The target is a flavodoxin-like domain-containing protein from Atribacterota.

Target sequence: MRVAFVYLGKDKALQQSTRYMINAFEKSGHTVKAIEIEDVSSPINLRPYDVIFIGASVVSAFGGKISPEVVNFLKGVAGMEGKKTVAYVRPSLFGTDKALRRLMANMESSGAFVTDFQAIKSDRDAQLLLERQLKKG

Starting nanobody (VHH), numbered sequentially along the chain: QVKLQESGGGLVQPGGSLRLSCASSVPISSFNVMGWYRQAPGKQRELVAGIATRRATYYADSVKGRFTISRDDAKNTVFLQMNSLTTEDTAVYYCNAEKFVGFRREDYWGQGTQVTVSS

This is the structural model for those sequences.
Amino acid sequence: MRVAFVYLGKDKALQQSTRYMINAFEKSGHTVKAIEIEDVSSPINLRPYDVIFIGASVVSAFGGKISPEVVNFLKGVAGMEGKKTVAYVRPSLFGTDKALRRLMANMESSGAFVTDFQAIKSDRDAQLLLERQLKKG
Amino acid sequence: QVKLQESGGGLVQPGGSLRLSCASSVPISSFNVMGWYRQAPGKQRELVAGIATRRATYYADSVKGRFTISRDDAKNTVFLQMNSLTTEDTAVYYCNAEKFVGFRREDYWGQGTQVTVSS
């Protein structure tokens, strides 16, 4: 598969979890593209990819607000319509559920088909997501 | 207890059509995502088509333009219309439903229905 990970690079915990997952996909023989949202200066087209992982940070303690950079990226991205996608977040103390729902709603507004989601606090959480994605197809 | 029951599989000639049904023992509006997976002998299981409660649909590239997923909430049933079938579509087709509960997901699977495309 051709896999894209789109994530907020300035969040180091999210970046580390993303790299863990990228390495696992590459070791499984997949082609992986890492896209740090901070490095995107013009709209990109994600149509060439078979599955797209979107990673966000929870930026409020209670309200489940997600990184505005991710929301803005999703408003401008091309190639998401009917695309198989996976949502993940670095959790907060509270509001992780709301944040996941908001991220998925923004992805769906771009036309994506969201198949899975995960709050990722540690490599164990990333591994649970990977096991589902590699097994389920 | 959630139960999903597939029907509509069988033997069909290349170029033919089949319509698969997945009946749910609970309202399908209670799921976030439903879909059809298939597994051919010696191959990995793959998502063929999906439909979200909020109307997004997904089709694998190999079936786009030939297959159509739809839902009938009143009948608690999801359908897969399969047209222009080829031998490469021969597989067991499984119905799947996902329910998002907080930050967890619950998966439900049917038992599968065989589709065989042969001359």

All structures and binding effects described here come from modelling, and none has been measured in an experiment.

## Mutant 1: R105M

Arg105 in the binder's CDR3 forms a salt bridge with target Asp116 and lies against Phe117 and Arg132, close to the positive charges of Arg132 and Lys136. Methionine gives a large predicted loss, so the starting nanobody remains the parent sequence. No reliable binding pose emerges. Methionine is long but neutral, which suggests that the salt bridge matters more than relieving nearby repulsion.

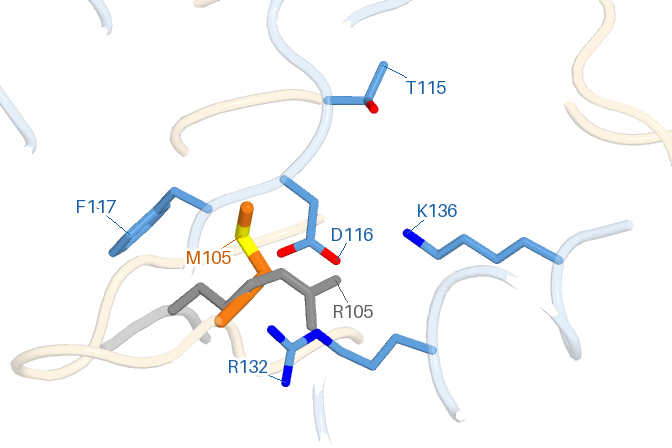
R105M beside target Asp116, Phe117 and Arg132, with the old side chain gray, the new one orange and target residues blue. Only one of the repeated predictions is pictured each time, with dashes for its possible hydrogen bonds; some don't hold up in repeat predictions, and the text doesn't count them.

## Mutant 2: F100I

Binder Phe100, also in CDR3, rests on target Met104 and Phe117. With isoleucine the prediction is essentially unchanged, and the mutation is not kept. Ile100 retains both partners and adds Arg101, while framework Trp109 leaves target Lys136. An aromatic ring appears unnecessary here.

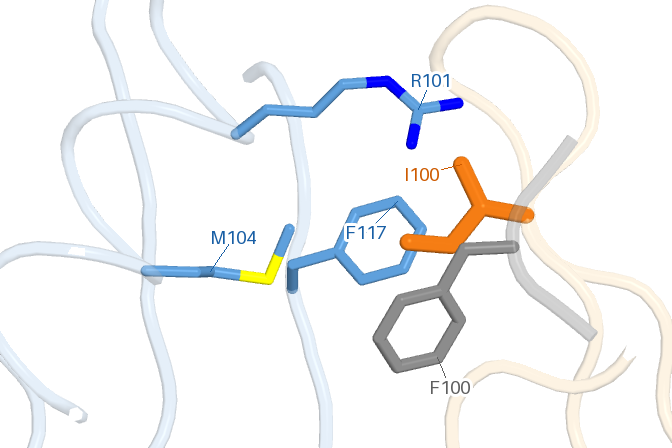
F100I with target Arg101, Met104 and Phe117.

## Mutant 3: T57S and Y58L

In CDR2, Thr57 only grazes target Gly82 and Phe113, whereas Tyr58 packs against Lys84 and Phe113. The pair brings a large predicted loss and is dropped. The model cannot place this mutant with confidence. Losing the broad tyrosine ring is the likelier cause, but neither mutation is tested alone.

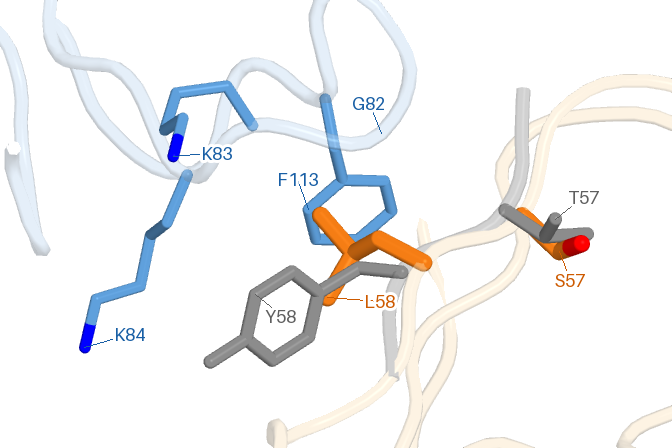
T57S and Y58L overlaid on the parent pose, near target Gly82, Lys84 and Phe113.

## Mutant 4: F100L

Leucine now replaces the binder's Phe100, which contacts target Met104 and Phe117. The result is a predicted gain, and this becomes the parent sequence. The leucine packs against the target's Leu100, Arg101 and Phe117, with a backbone hydrogen bond to Arg101. Binder Asn32 and Glu98 also reach Phe117, and binder Phe103 meets Ala119. Leucine branches farther from the backbone than isoleucine and may fit better between the target's helix and strand.

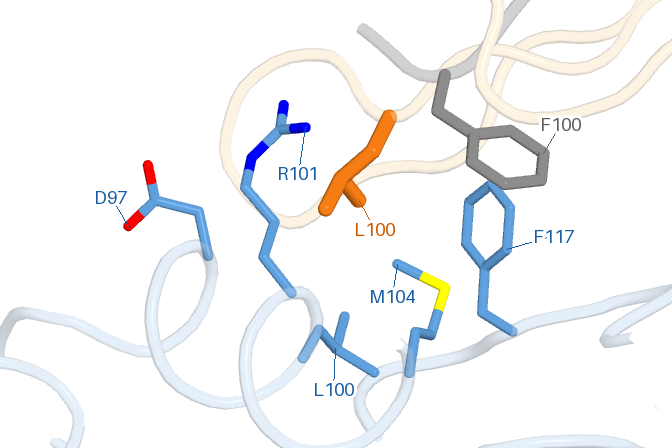
F100L among target Leu100, Arg101, Met104 and Phe117.

## Mutant 5: A52G and T53A

CDR2 residue Ala52 brushes target Glu108 and Phe113, and Thr53 has no consistent partner. Shrinking both yields a predicted gain, and both are carried forward. Gly52 skims Phe113 and Ala53 skims Glu108, which hardly explains the result. The loop may settle more easily with less bulk, though neither mutation can be credited separately.

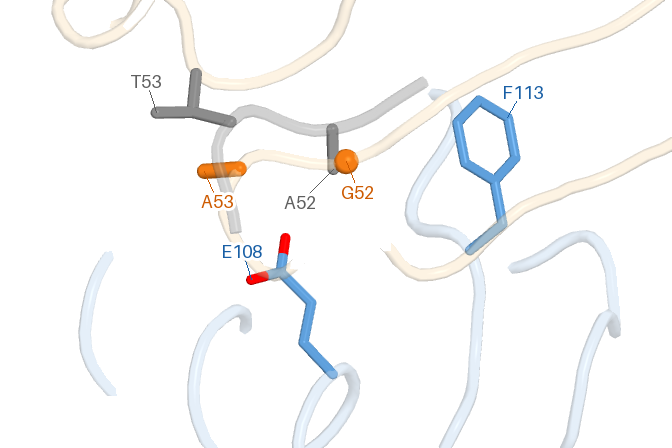
A52G and T53A near target Glu108 and Phe113.

## Mutant 6: L100D

In the current parent sequence, binder Leu100 sits against target Asp97, Leu100, Arg101 and Phe117. Aspartate causes a large predicted loss, so leucine stays. No dependable pose is found. A carboxylate is probably costly to bury in this largely hydrophobic patch, especially beside Asp97, even with Arg101 nearby.

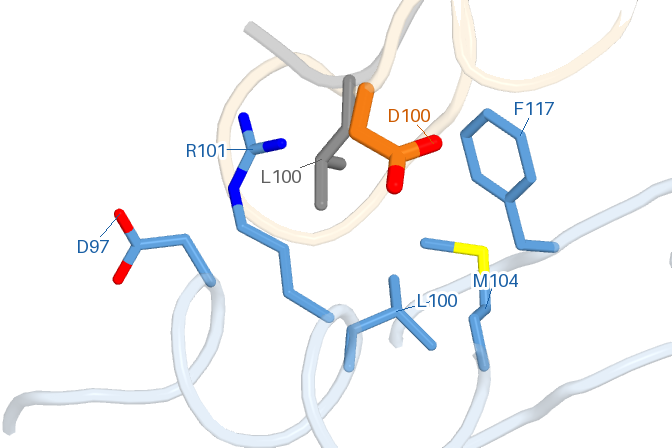
L100D overlaid on the parent pose, with target Asp97, Leu100, Arg101 and Phe117.

## Mutant 7: R105P

Binder Arg105 still pairs with target Asp116 and leans on Phe117 and Arg132. A large predicted loss follows the switch to proline, which is discarded. The complex has no convincing arrangement. Like methionine, proline cannot make the salt bridge, and its ring may also constrain CDR3 unfavorably.

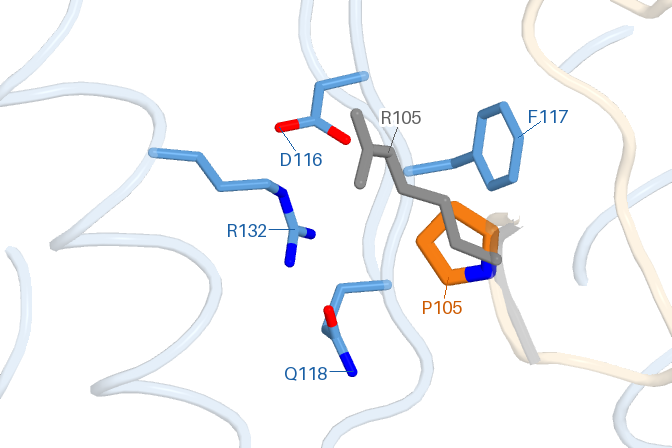
R105P overlaid on the parent pose, beside target Asp116, Phe117 and Arg132.

## Mutant 8: G102A

Gly102 in CDR3 makes only glancing contact with target Asp97. Alanine leaves the prediction about level and is not adopted. Binder residues 102 and 103 gain backbone hydrogen bonds to Asp97, but binder Arg54 loses its salt bridge with Glu108. These effects may cancel.

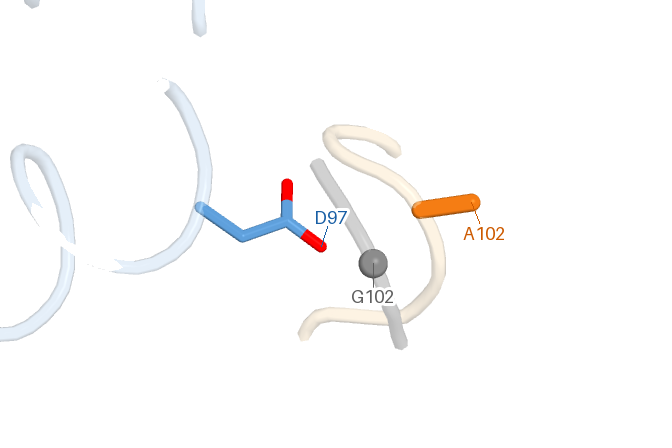
G102A next to target Asp97.

## Mutant 9: L100Y

Tyrosine takes the place of binder Leu100, which contacts target Asp97, Leu100, Arg101 and Phe117. This is a large predicted loss, and the parent sequence stands. Tyr100 touches Arg101, Met104 and Phe117 but lacks the backbone hydrogen bond. Binder Asn32 and Glu98 leave Phe117, and binder Arg54 leaves Ala105. Like phenylalanine, the ring seems to seat less well than leucine, and the hydroxyl may worsen the fit.

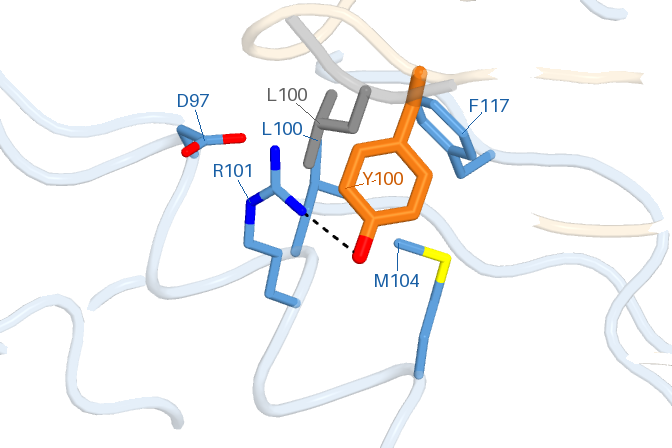
L100Y among target Leu100, Arg101, Met104 and Phe117.

## Mutant 10: G102D

Binder Gly102, at the fringe of target Asp97, becomes aspartate. There is no appreciable predicted change, so glycine remains. The backbone hydrogen bonds seen with alanine reappear, now with two negative charges close together. The position seems tolerant, perhaps because the contact runs through the backbone.

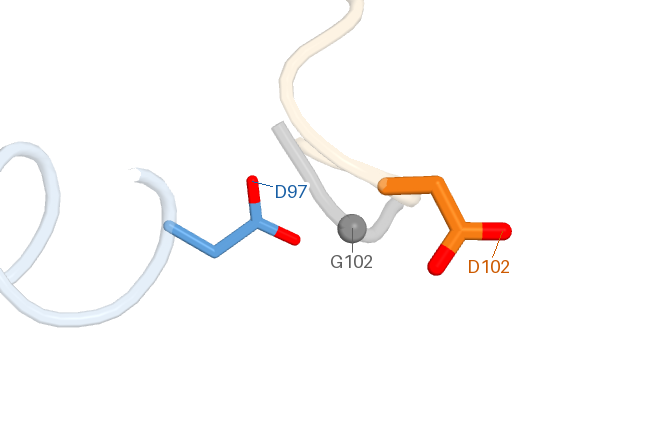
G102D next to target Asp97.

## Mutant 11: F103G

Phe103 in CDR3 lies against target Thr96 in the current parent sequence. Removing its side chain produces a predicted gain, making this the new parent sequence. The backbone of Gly103 hydrogen-bonds to Asp97 and to the backbone of Ala119. Elsewhere, binder Asn32 reaches Met104, and binder Ala56 gains packing and a backbone hydrogen bond with Glu108. Glycine's small size and flexibility probably let the loop approach the target's strand more closely.

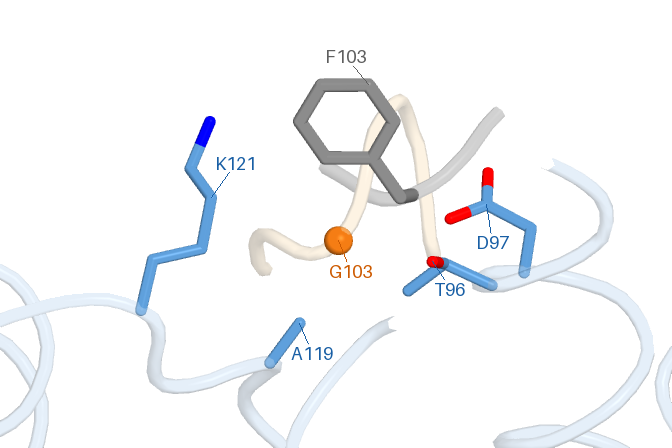
F103G with target Thr96, Asp97, Ala119 and Lys121.

## Mutant 12: N32V and R105P

Asn32 in CDR1 contacts target Met104 and Phe117, while binder Arg105 engages Asp116, Phe117 and Arg132. Together the mutations give a large predicted loss, and neither is kept. Val32 holds only Phe117, and Pro105 touches Phe117 and Arg132 without the Asp116 salt bridge. Binder Arg54 also loses its salt bridge to Glu108, and Ala56 its hydrogen bond there. Proline was already damaging alone, so little can be concluded about valine.

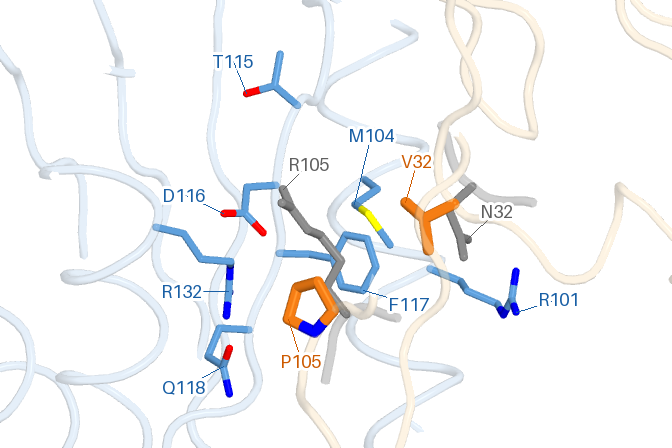
N32V and R105P with target Met104, Asp116, Phe117 and Arg132.

## Mutant 13: R104S and R105P

Binder Arg104 forms a salt bridge with target Asp125 and rests on Leu128, while its neighbor Arg105 pairs with Asp116. Replacing both leads to a large predicted loss, leaving the parent sequence as it is. The model finds no trustworthy pose. Neither replacement can make a salt bridge, but the proline obscures what serine costs by itself.

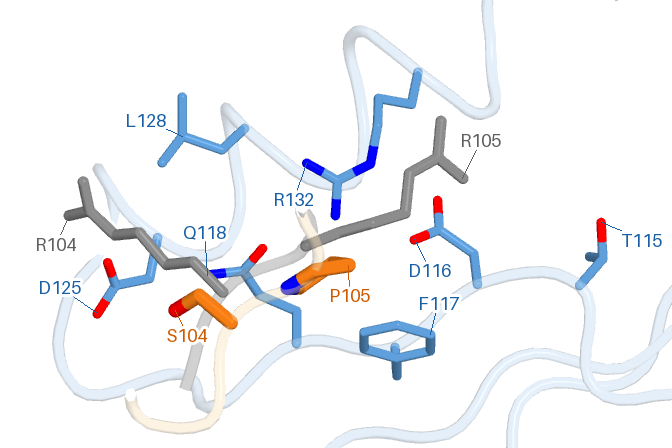
R104S and R105P overlaid on the parent pose, near target Asp116, Asp125, Leu128 and Arg132.

## Mutant 14: I28L

Ile28 in CDR1 has no lasting contact with the target. Leucine is neutral in the prediction and is not retained. It also stays clear of the target. Binder Val33 picks up Phe117 and Ala53 makes a backbone hydrogen bond to Glu108, while Arg54 loses its salt bridge there, apparently with little net effect.

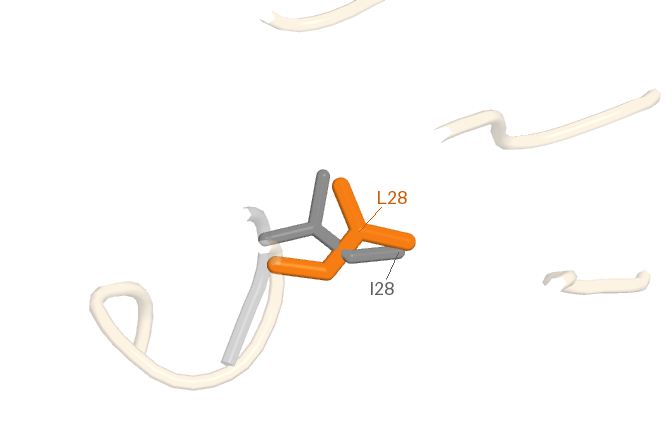
I28L, with no target residue close enough to be drawn.

## Mutant 15: R105P

Proline alone replaces binder Arg105, the partner of target Asp116, Phe117 and Arg132, this time with Gly103 present. The mutant shows a large predicted loss and is set aside. Its placement on the target is uncertain. Evidently the backbone bonds from Gly103 do not compensate, and proline alone could account for the results of mutants 12 and 13.

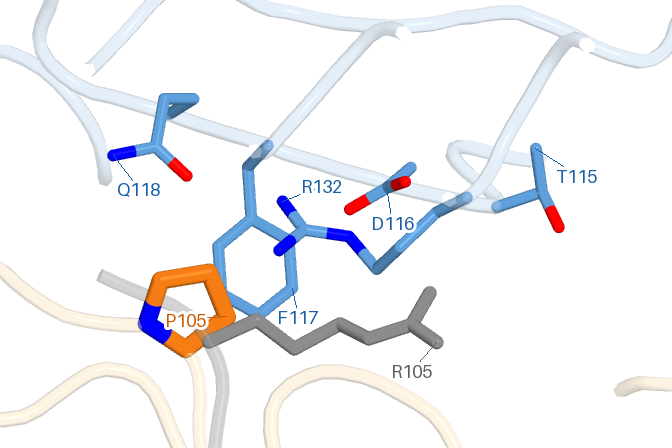
R105P overlaid on the parent pose, with target Asp116, Phe117, Gln118 and Arg132.

## Mutant 16: R105T

Threonine offers a small polar side chain where binder Arg105 meets target Asp116, Phe117 and Arg132. The outcome is a large predicted loss, so arginine stays. Thr105 packs against Phe117 and Arg132, hydrogen-bonding to Arg132 and the Phe117 backbone. However, the salt bridge is gone, binder Asn32 leaves Met104, and binder Arg54 and Ala56 lose their backbone bonds to Glu108. New hydrogen bonds seem a poor substitute for the charge pair.

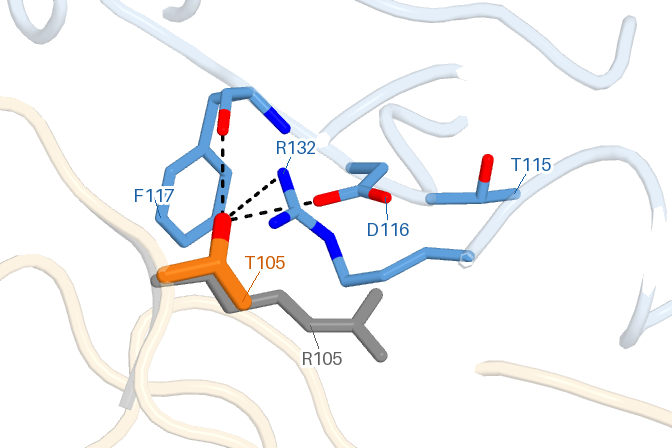
R105T beside target Thr115, Asp116, Phe117 and Arg132.

## What this target wants

The best design is mutant 11, which carries A52G, T53A, F100L and F103G. It has a confidently modelled interface and shows a large predicted gain over the starting nanobody.

Final sequence: QVKLQESGGGLVQPGGSLRLSCASSVPISSFNVMGWYRQAPGKQRELVAGIGARRATYYADSVKGRFTISRDDAKNTVFLQMNSLTTEDTAVYYCNAEKLVGGRREDYWGQGTQVTVSS

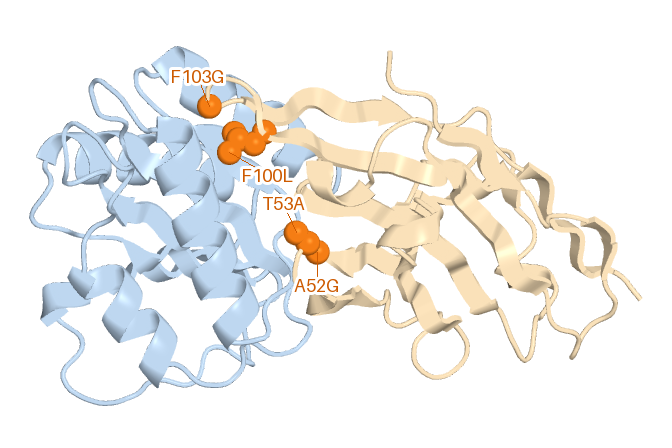
The final complex, with the target pale blue, the binder pale orange and the side chains that differ from the start as orange spheres.

In CDR3, the predictions favor arginine at 105 to pair with target Asp116, and leucine at 100 against the target's Leu100, Arg101 and Phe117. They favor glycine at 103, whose backbone bonds to Asp97 and Ala119, while 102 tolerates alanine or aspartate.

In CDR2, they favor Gly52 and Ala53 as a pair. The modelled interface also uses binder Arg54 and Ala56 at Glu108, Tyr58 on Lys84 and Phe113, Asn32 on Met104 and Phe117, and Arg104 at Asp125, although none of these is tested alone.

The predictions argue against methionine, proline or threonine at 105, aspartate or an aromatic ring at 100, and combining T57S with Y58L.